The target is a SpoU-type tRNA/rRNA methyltransferase domain-containing protein from Alphaproteobacteria.

Target sequence: MKGFFGIGVESVSKSMNVGSLFRSGHAFGASFIFTVNANYNTRKGEQSDTSVSTEHIPFYKFPDASSLVLPKLCKLVGVELIDDAVELPSFHHPLQAAYILGPERGNLSSAILEKCSHTVKIPTKFCINLGLAGAIIMYDRMLALGKFPNRPTTSRKTSSAFGLNEKQMKSFEVKTPLAELNELKELTLQDD

Starting minibinder: MYEVKIILDGKNFELEAATKQSIKKKILRTYLIFKSQGDFGDKAFKETKEILKNIDKYVKKLQ

In silico complex, binder last:
């Protein structure tokens, strides 16, 4: 599979909601997680559990919108209840996407919205919990872009997010010459 | 917990992980993800190699 996604938040101050979002992100197979202008102390328990269970997924901290760096072909997708946002059931997820959610009380900044290639909304009467919104977006992406068989008459499925991290890592390696890849990999194996 | 602040091809990254080994793997993944998308050339390769070789110069132990 050539697609990947990242998931992040802007301007959050409460670590509980962010922790659950990032744990869900890891479960859905996010390639990276990130924050923009976050003002909270990462609690040892929340961050340690996330780091241990998915130890190789980068967590980027960006101090502001101008500092936000995404891979060149990765599209920034803002999740925001605004009139010109596309409703999620009709949204075509980019193959390379970074989803960014705003704080529970407030909106994505104009600086972030200007960087968004797309804006999507979950068509609810009110904004919903940050972690729940993120899970809905990531599940919808999985349904829309996953190559699941037709709904079966049995309980077993062949598709799985659990195998995607290894295939994703191989897809990321394709553009790196083998000699360079092996050199960098060897350096990560050295004890310090 | 460790934190690293690095620059790859003029782009600033702040990463964290529980161990130095995990930080190094996250740095490698960052390089590979961006390279796969048409970012990063020889400069970023050399920078990544330098950082991985000398990780102690770049990490800060949190707490």
């Amino acid at each position: 599979m050539k697609g990947f996604f990242g998931i992040g938040v802007e301007s959050v101050s409460k670590s509980m909601n962010v922790g659950s979002l990032f744990r869900s992100g890891h479960a859905f197979g996010a390639s990276f997680i990130f924050t923009v202008n976050a003002n909270y102390n990462t609690r040892k328990g929340e961050q340690s559990d996330t780091s241990v269970s998915t130890e190789h997924i980068p967590f980027y901290k960006f101090p502001d919108a101008s500092s936000l760096v995404l891979p060149k072909l990765c599209k920034l997708v803002g999740v925001e209840l605004i009139d010109d946002a596309v409703e999620l059931p009709s949204f075509h997820h980019p193959l390379q996407a970074a989803y960014i959610l705003g704080p529970e009380r407030g909106n994505l900044s104009s600086a972030i919205l200007e960087k968004c290639s797309h804006t999507v909304k979950i068509p609810t009467k009110f904004c919903i919990n940050l972690g729940l919104a993120g899970a809905i977006i990531m599940y919808d992406r999985m349904l829309a872009l996953g190559k699941f068989p037709n709904r079966p008459t049995t309980s077993r499925k062949t598709s799985s997010a659990f195998g995607l991290n290894e295939k994703q890592m191989k897809s990321f390696e394709v553009k790196t010459p083998l000699a360079e890849l092996n050199e960098l990999k060897e350096l990560t194996l050295q004890d310090d | 917990m460790y934190e690293v602040k690095i620059i790859l091809d003029g782009k600033n990254f702040e990463l964290e992980a529980a161990t130095k080994q995990s930080i190094k793997k996250k740095i490698l993944r960052t390089y590979l993800i961006f390279k796969s998308q048409g970012d990063f050339g020889d400069k970023a390769f050399k920078e990544t190699k330098e950082i991985l070789k000398n990780i102690d110069k770049y990490v800060k132990k949190l707490q």

Every structure and binding outcome here comes from computation, not measurement.

The first mutant makes the binder mutations D39K and K49T, and is predicted to impair binding severely compared with the starting design, our baseline. Loop residue D39 rests against target P71 and K72 and hydrogen-bonds to the latter's backbone, while K49 in helix 2 forms a salt bridge with target E183. The mutant cannot be placed reliably, but setting lysine beside lysine and removing a charge pair could both hurt.

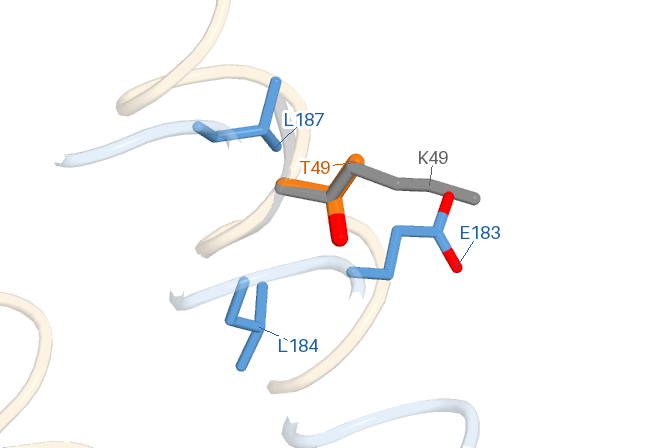
K49T laid onto the baseline pose, with the old side chain gray, the new one orange, and target E183, L184 and L187 blue. These views use one predicted model apiece and draw its polar contacts as dashes; some don't hold up in repeat predictions, and the text doesn't count them.

Combining K25L, R29Y and D39H is also predicted to impair binding greatly. In helix 1, K25 and R29 both touch target H56, and R29 also bonds to its backbone and reaches target P58 and M169. Tyrosine may be unable to reproduce that hydrogen bond, though without a trustworthy model of the complex, no single mutation can be blamed.

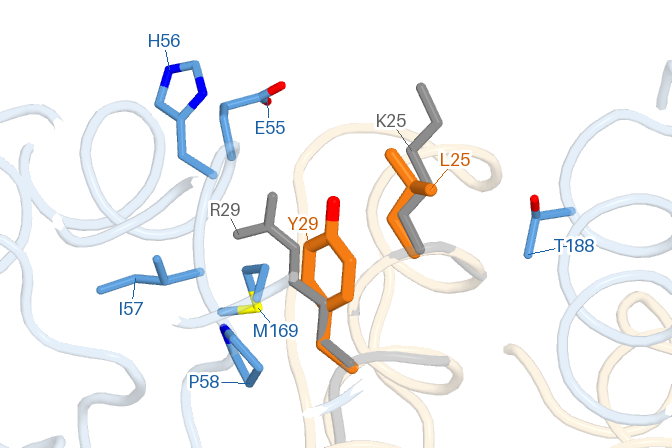
R29Y and K25L with target E55, H56, I57, P58, M169 and T188.

With F13W, E16R and D39S, predicted binding is sharply impaired. On strand 2, F13 covers target Y60 and V69, and E16 pairs with target K61. Arginine would turn that attraction into repulsion, a plausible cause, although the mutant's position is uncertain and its other mutations may contribute.

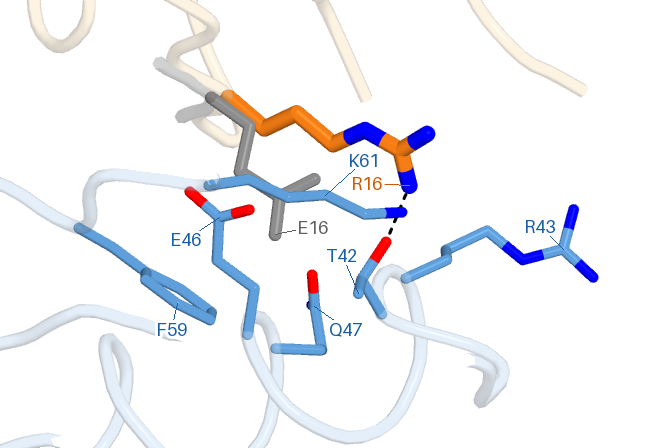
E16R with target T42, R43, E46, Q47, F59 and K61.

M1N is predicted to leave binding essentially unchanged. The binder's first residue only grazes target S48 as methionine and target Q47 as asparagine, so it probably contributes little either way. Binder Q21 gains a hydrogen bond to the backbone of target T188 without evident benefit, and the baseline stays.

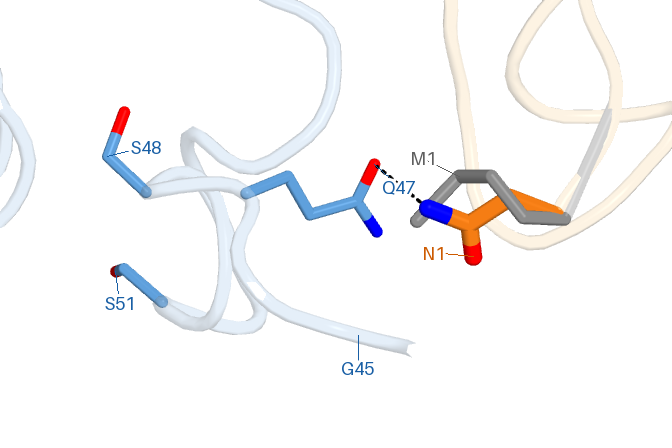
M1N with target G45, Q47, S48 and S51.

F34L alone is predicted to impair binding drastically. From helix 1, the F34 ring lies against a nonpolar stretch of the target, V69, L70 and P71. The leucine version yields no dependable complex, suggesting that this patch needs the size or flat face of the ring as well as its hydrophobicity.

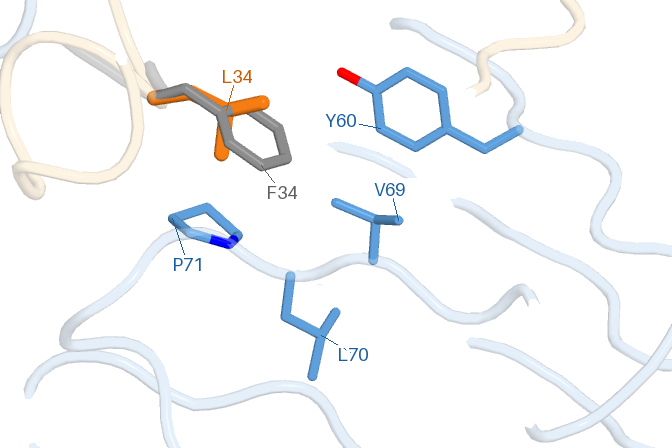
F34L laid onto the baseline pose, with target Y60, V69, L70 and P71.

The mutant carrying L15F, R29V and K49N is predicted to impair binding. On strand 2, F15 keeps leucine's contact with target Y60 but loses target P58. V29 still touches target P58 and M169, yet its side chain cannot hydrogen-bond to the backbone of target H56. N49 trades the salt bridge with target E183 for a hydrogen bond and leaves target L187. Any of these losses could matter.

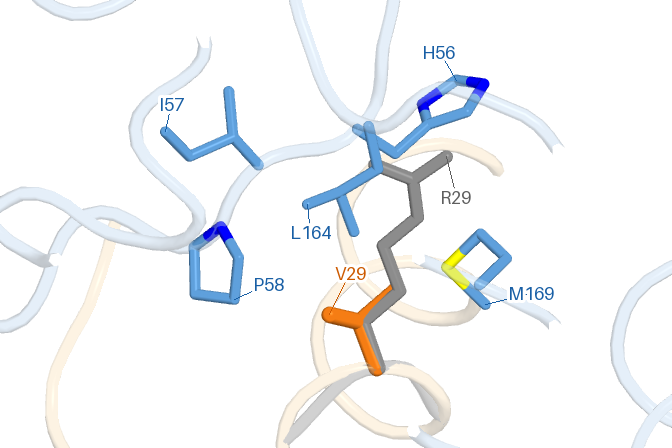
R29V with target H56, I57, P58, L164 and M169.

Together, F13V, Q21N and K26I are predicted to impair binding heavily. In helix 1 of the baseline, Q21 bonds to the backbone of target Q190, and K26 lies along target H56, I57 and P58. The new contacts cannot be read with confidence, but all the replacements are shorter, and valine may cover target Y60 and V69 less well than F13 does.

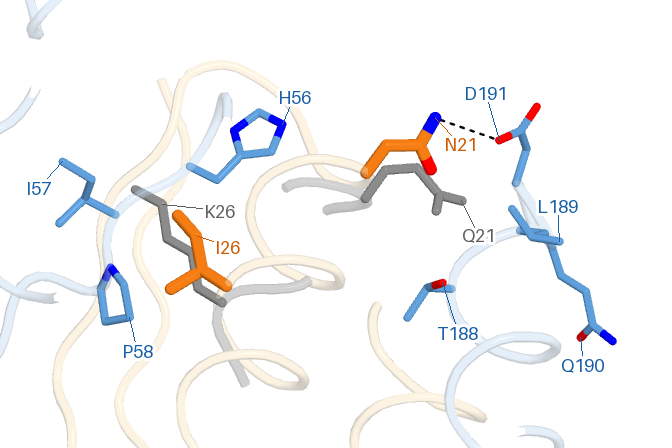
K26I and Q21N with target H56 to P58 and T188 to D191.

For Q37K, D39E and K53S, the prediction is again greatly impaired binding. Q37, at the end of helix 1, touches target F4, P71 and L73, while K53 in helix 2 meets target L187. A lysine at 37 might sit poorly among nonpolar groups and near target K72, but no reliable structure supports this guess. The starting design remains the baseline.

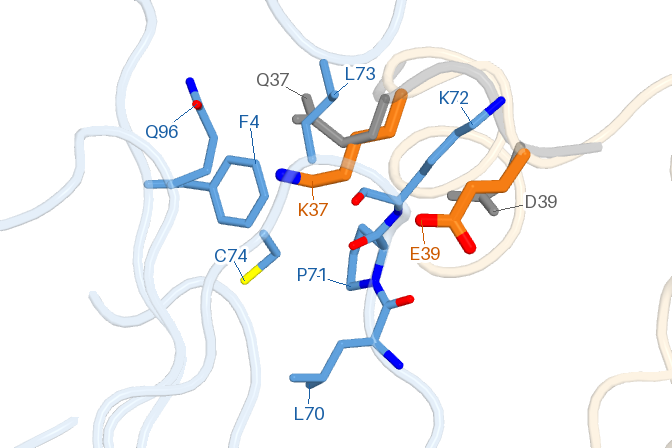
Q37K and D39E laid onto the baseline pose, with target F4, L70 to C74 and Q96.

K26M with Q37M is predicted to improve binding. M37 keeps glutamine's contacts with target F4, P71 and L73 and adds target M1, K72 and Q96, while M26 stays against target H56 and P58. A flexible, nonpolar side chain plausibly fits the patch around 37 better, though neither mutation is tested alone. Elsewhere, binder Q21 and S22 gain hydrogen bonds, and K24 loses its salt bridge to target D192. This mutant becomes the baseline.

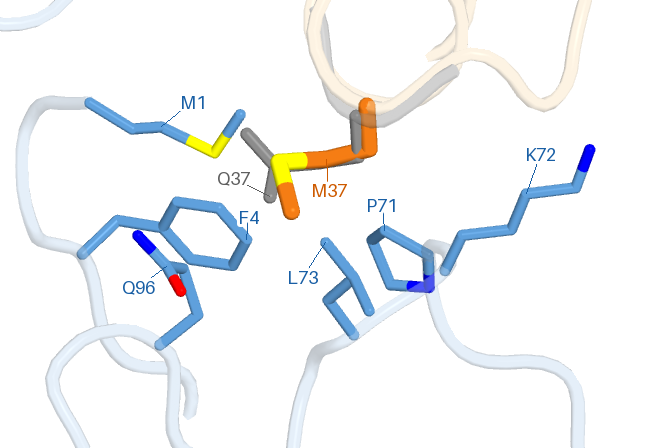
Q37M with target M1, F4, P71, K72, L73 and Q96.

On this background, E16D is predicted to impair binding severely. E16 lies against target F59 and forms a salt bridge with target K61. Aspartate keeps the charge but is one methylene shorter, so reach may be what matters, although the mutant gives no credible arrangement in which to check this.

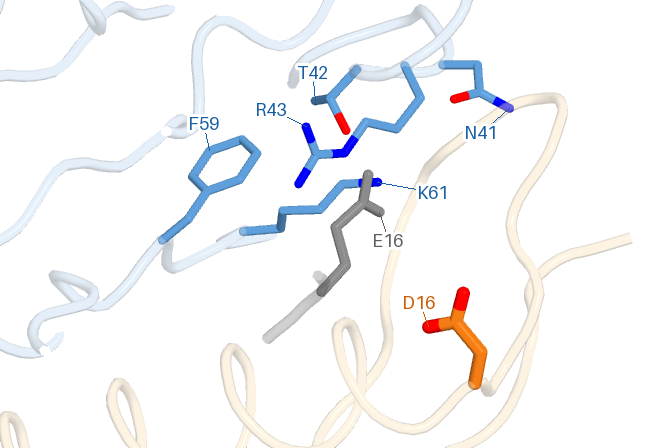
E16D laid onto the baseline pose, with target N41, T42, R43, F59 and K61.

Q21K, R29K and I33M, all in helix 1, are predicted to improve binding. Where I33 touches target S31, P71 and F172, M33 keeps the latter two and reaches the target aromatics F4, F32 and Y60. K29 preserves arginine's bond to the backbone of target H56 and adds target S31 and F172. K21 gives up the backbone bond to target T188 and merely brushes it. Methionine's longer reach among the rings is an appealing explanation, but the gain belongs to the set, which is carried forward whole.

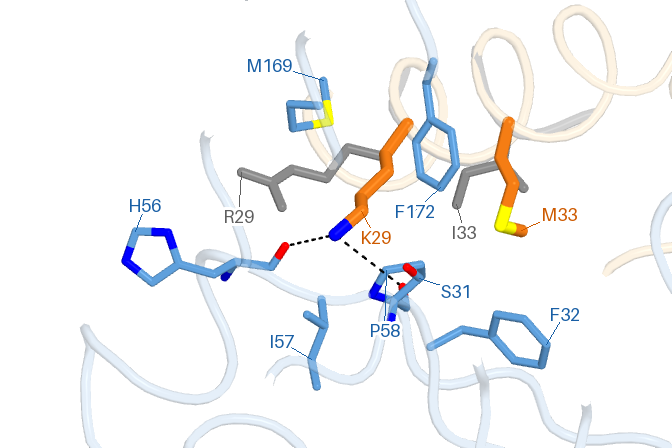
R29K and I33M with target S31, F32, H56, I57, P58, M169 and F172.

E14D makes no appreciable difference to predicted binding. This strand 2 residue loses its salt bridge to target K61 but keeps the hydrogen bond between their backbones, and binder L15 regains contact with target P58. The salt bridge from position 14 therefore looks dispensable. The baseline keeps E14.

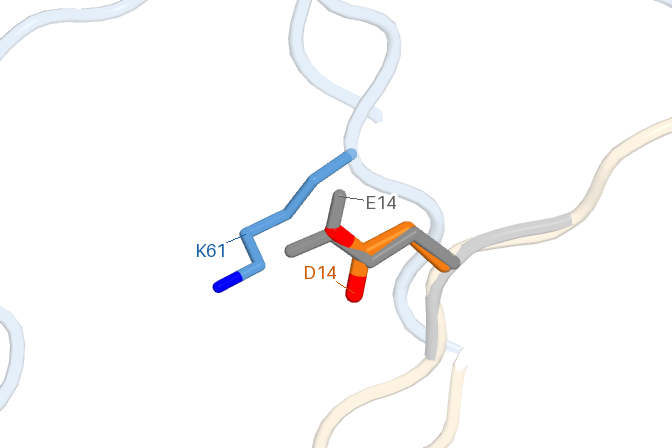
E14D with target K61.

Pairing T30M with K53I is predicted to impair binding greatly. T30 in helix 1 both touches and hydrogen-bonds to target Y60, and K53 leans on target L187. Methionine lacks the hydroxyl and may crowd the tyrosine, but the mutant's placement is unresolved and K53I could share responsibility.

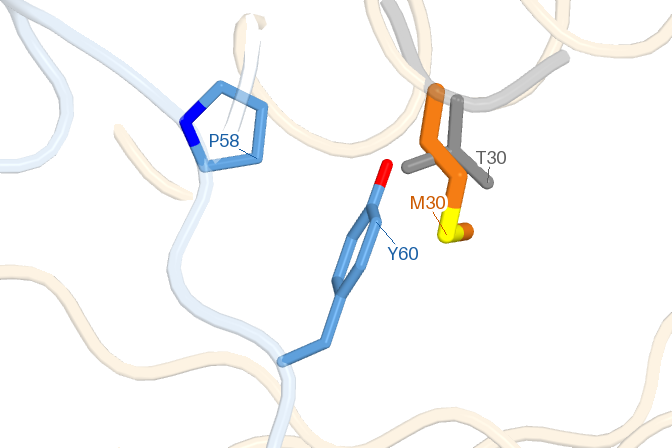
T30M with target P58 and Y60.

M1I, F13W and L62D are jointly predicted to impair binding. I1 picks up target Q47 and S51, W13 meets target Y60 and V69 just as phenylalanine does, and D62 loses a faint touch on target R43. These contacts do not readily explain the result. Elsewhere, binder E16 loses a hydrogen bond to target T42 and M33 leaves target Y60, perhaps reflecting a disturbed fit.

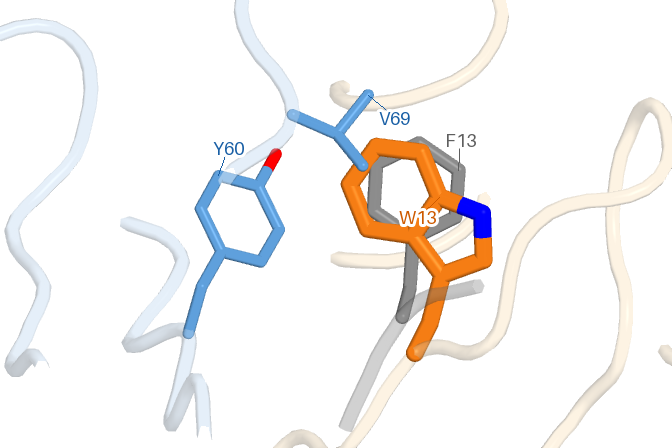
F13W with target Y60 and V69.

M37E plus D39H strongly impairs predicted binding. E37 holds target F4 and P71 but loses methionine's contacts with target M1, K72 and Q96. H39 stays against target P71 and K72, while its hydrogen bond moves from the backbone of K72 to that of target L70. Charge in the largely nonpolar patch around 37 is probably costly. Every mutant replacing D39 has also fared badly, though always alongside other mutations.

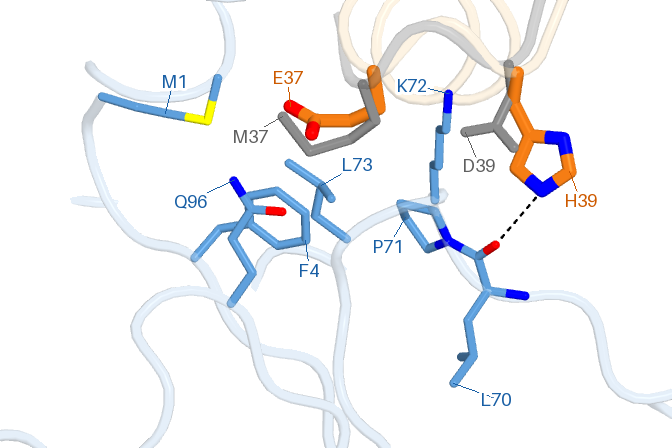
M37E and D39H with target M1, F4, L70 to L73 and Q96.

The helix 1 mutations M33V and S36D are predicted to impair binding. Valine only skims target F4 and P71, abandoning most of the aromatic cluster that methionine reaches. Position 36 moves from target F172 to V174 and K175 and bonds to target T176, while binder K29, L32 and K35 each lose contact with a partner. An underfilled cluster is a likely factor, though S36D may contribute.

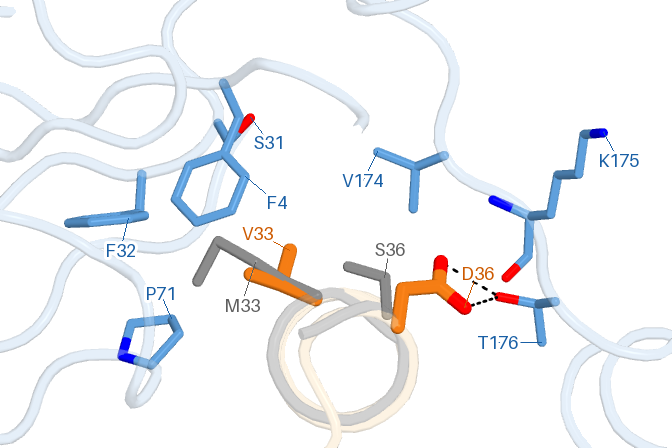
M33V and S36D with target F4, S31, F32, P71, V174, K175 and T176.

E14I is predicted to improve binding. Isoleucine gives up the salt bridge to target K61 but retains the backbone hydrogen bond and packing there, and adds target P63. Binder E3 also settles against target K61, while E16 loses its bond to target T42. Since aspartate drops the same salt bridge without benefit, the gain probably comes from the added nonpolar contact or from isoleucine's preference for strands. The mutation is kept.

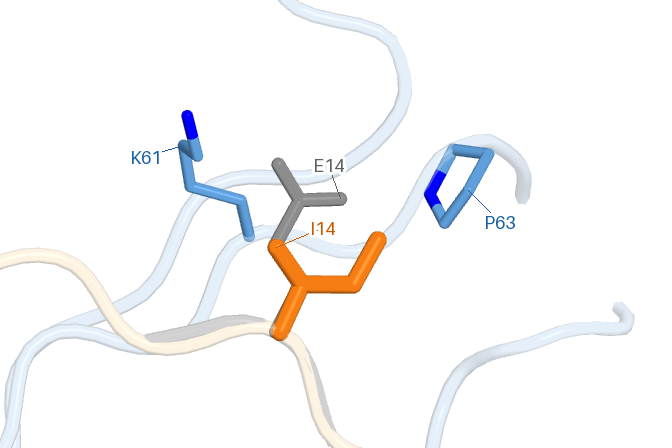
E14I with target K61 and P63.

The best design thus carries E14I, Q21K, K26M, R29K, I33M and Q37M. It has a confidently modelled interface and is predicted to bind far better than the starting design.

Final minibinder: MYEVKIILDGKNFILEAATKKSIKKMILKTYLMFKSMGDFGDKAFKETKEILKNIDKYVKKLQ

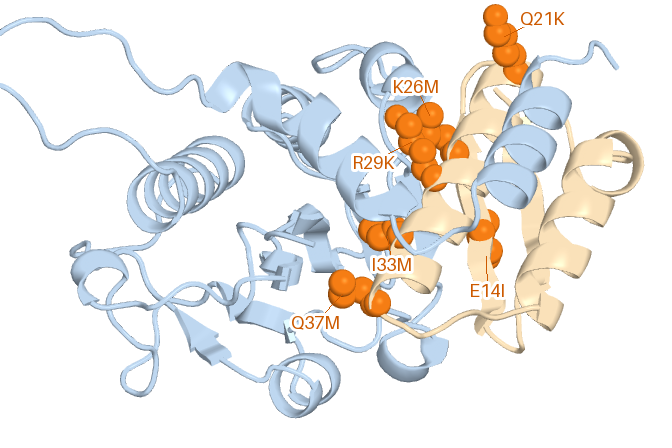
The final complex, with the target pale blue, the binder pale orange and side chains that differ from the start as orange spheres.

For this target, the predictions favor a binder whose helix 1 brings long or aromatic nonpolar side chains to the surface around target F4, Y60, P71 and F172: methionine at 33 and 37, and phenylalanine at 34. Polar anchors accompany them, with lysine or arginine at 29 bonding to the backbone of target H56, T30 to target Y60, and D39 to the backbone of target K72. Strand 2 pairs with target F59 and K61, and does best with F13, isoleucine at 14 and the full length of glutamate at 16. Binder L28, F45, T48 and L52, never varied here, cover the target helix around L184, next to the salt bridge from K49 to target E183.

The clearest mutations to avoid are F34L and E16D, each a seemingly conservative shortening with a large predicted cost. Less certainly, because the evidence comes from combined mutations, the predictions disfavor charge at 37, valine at 33, and replacing F13, T30, D39 or K49.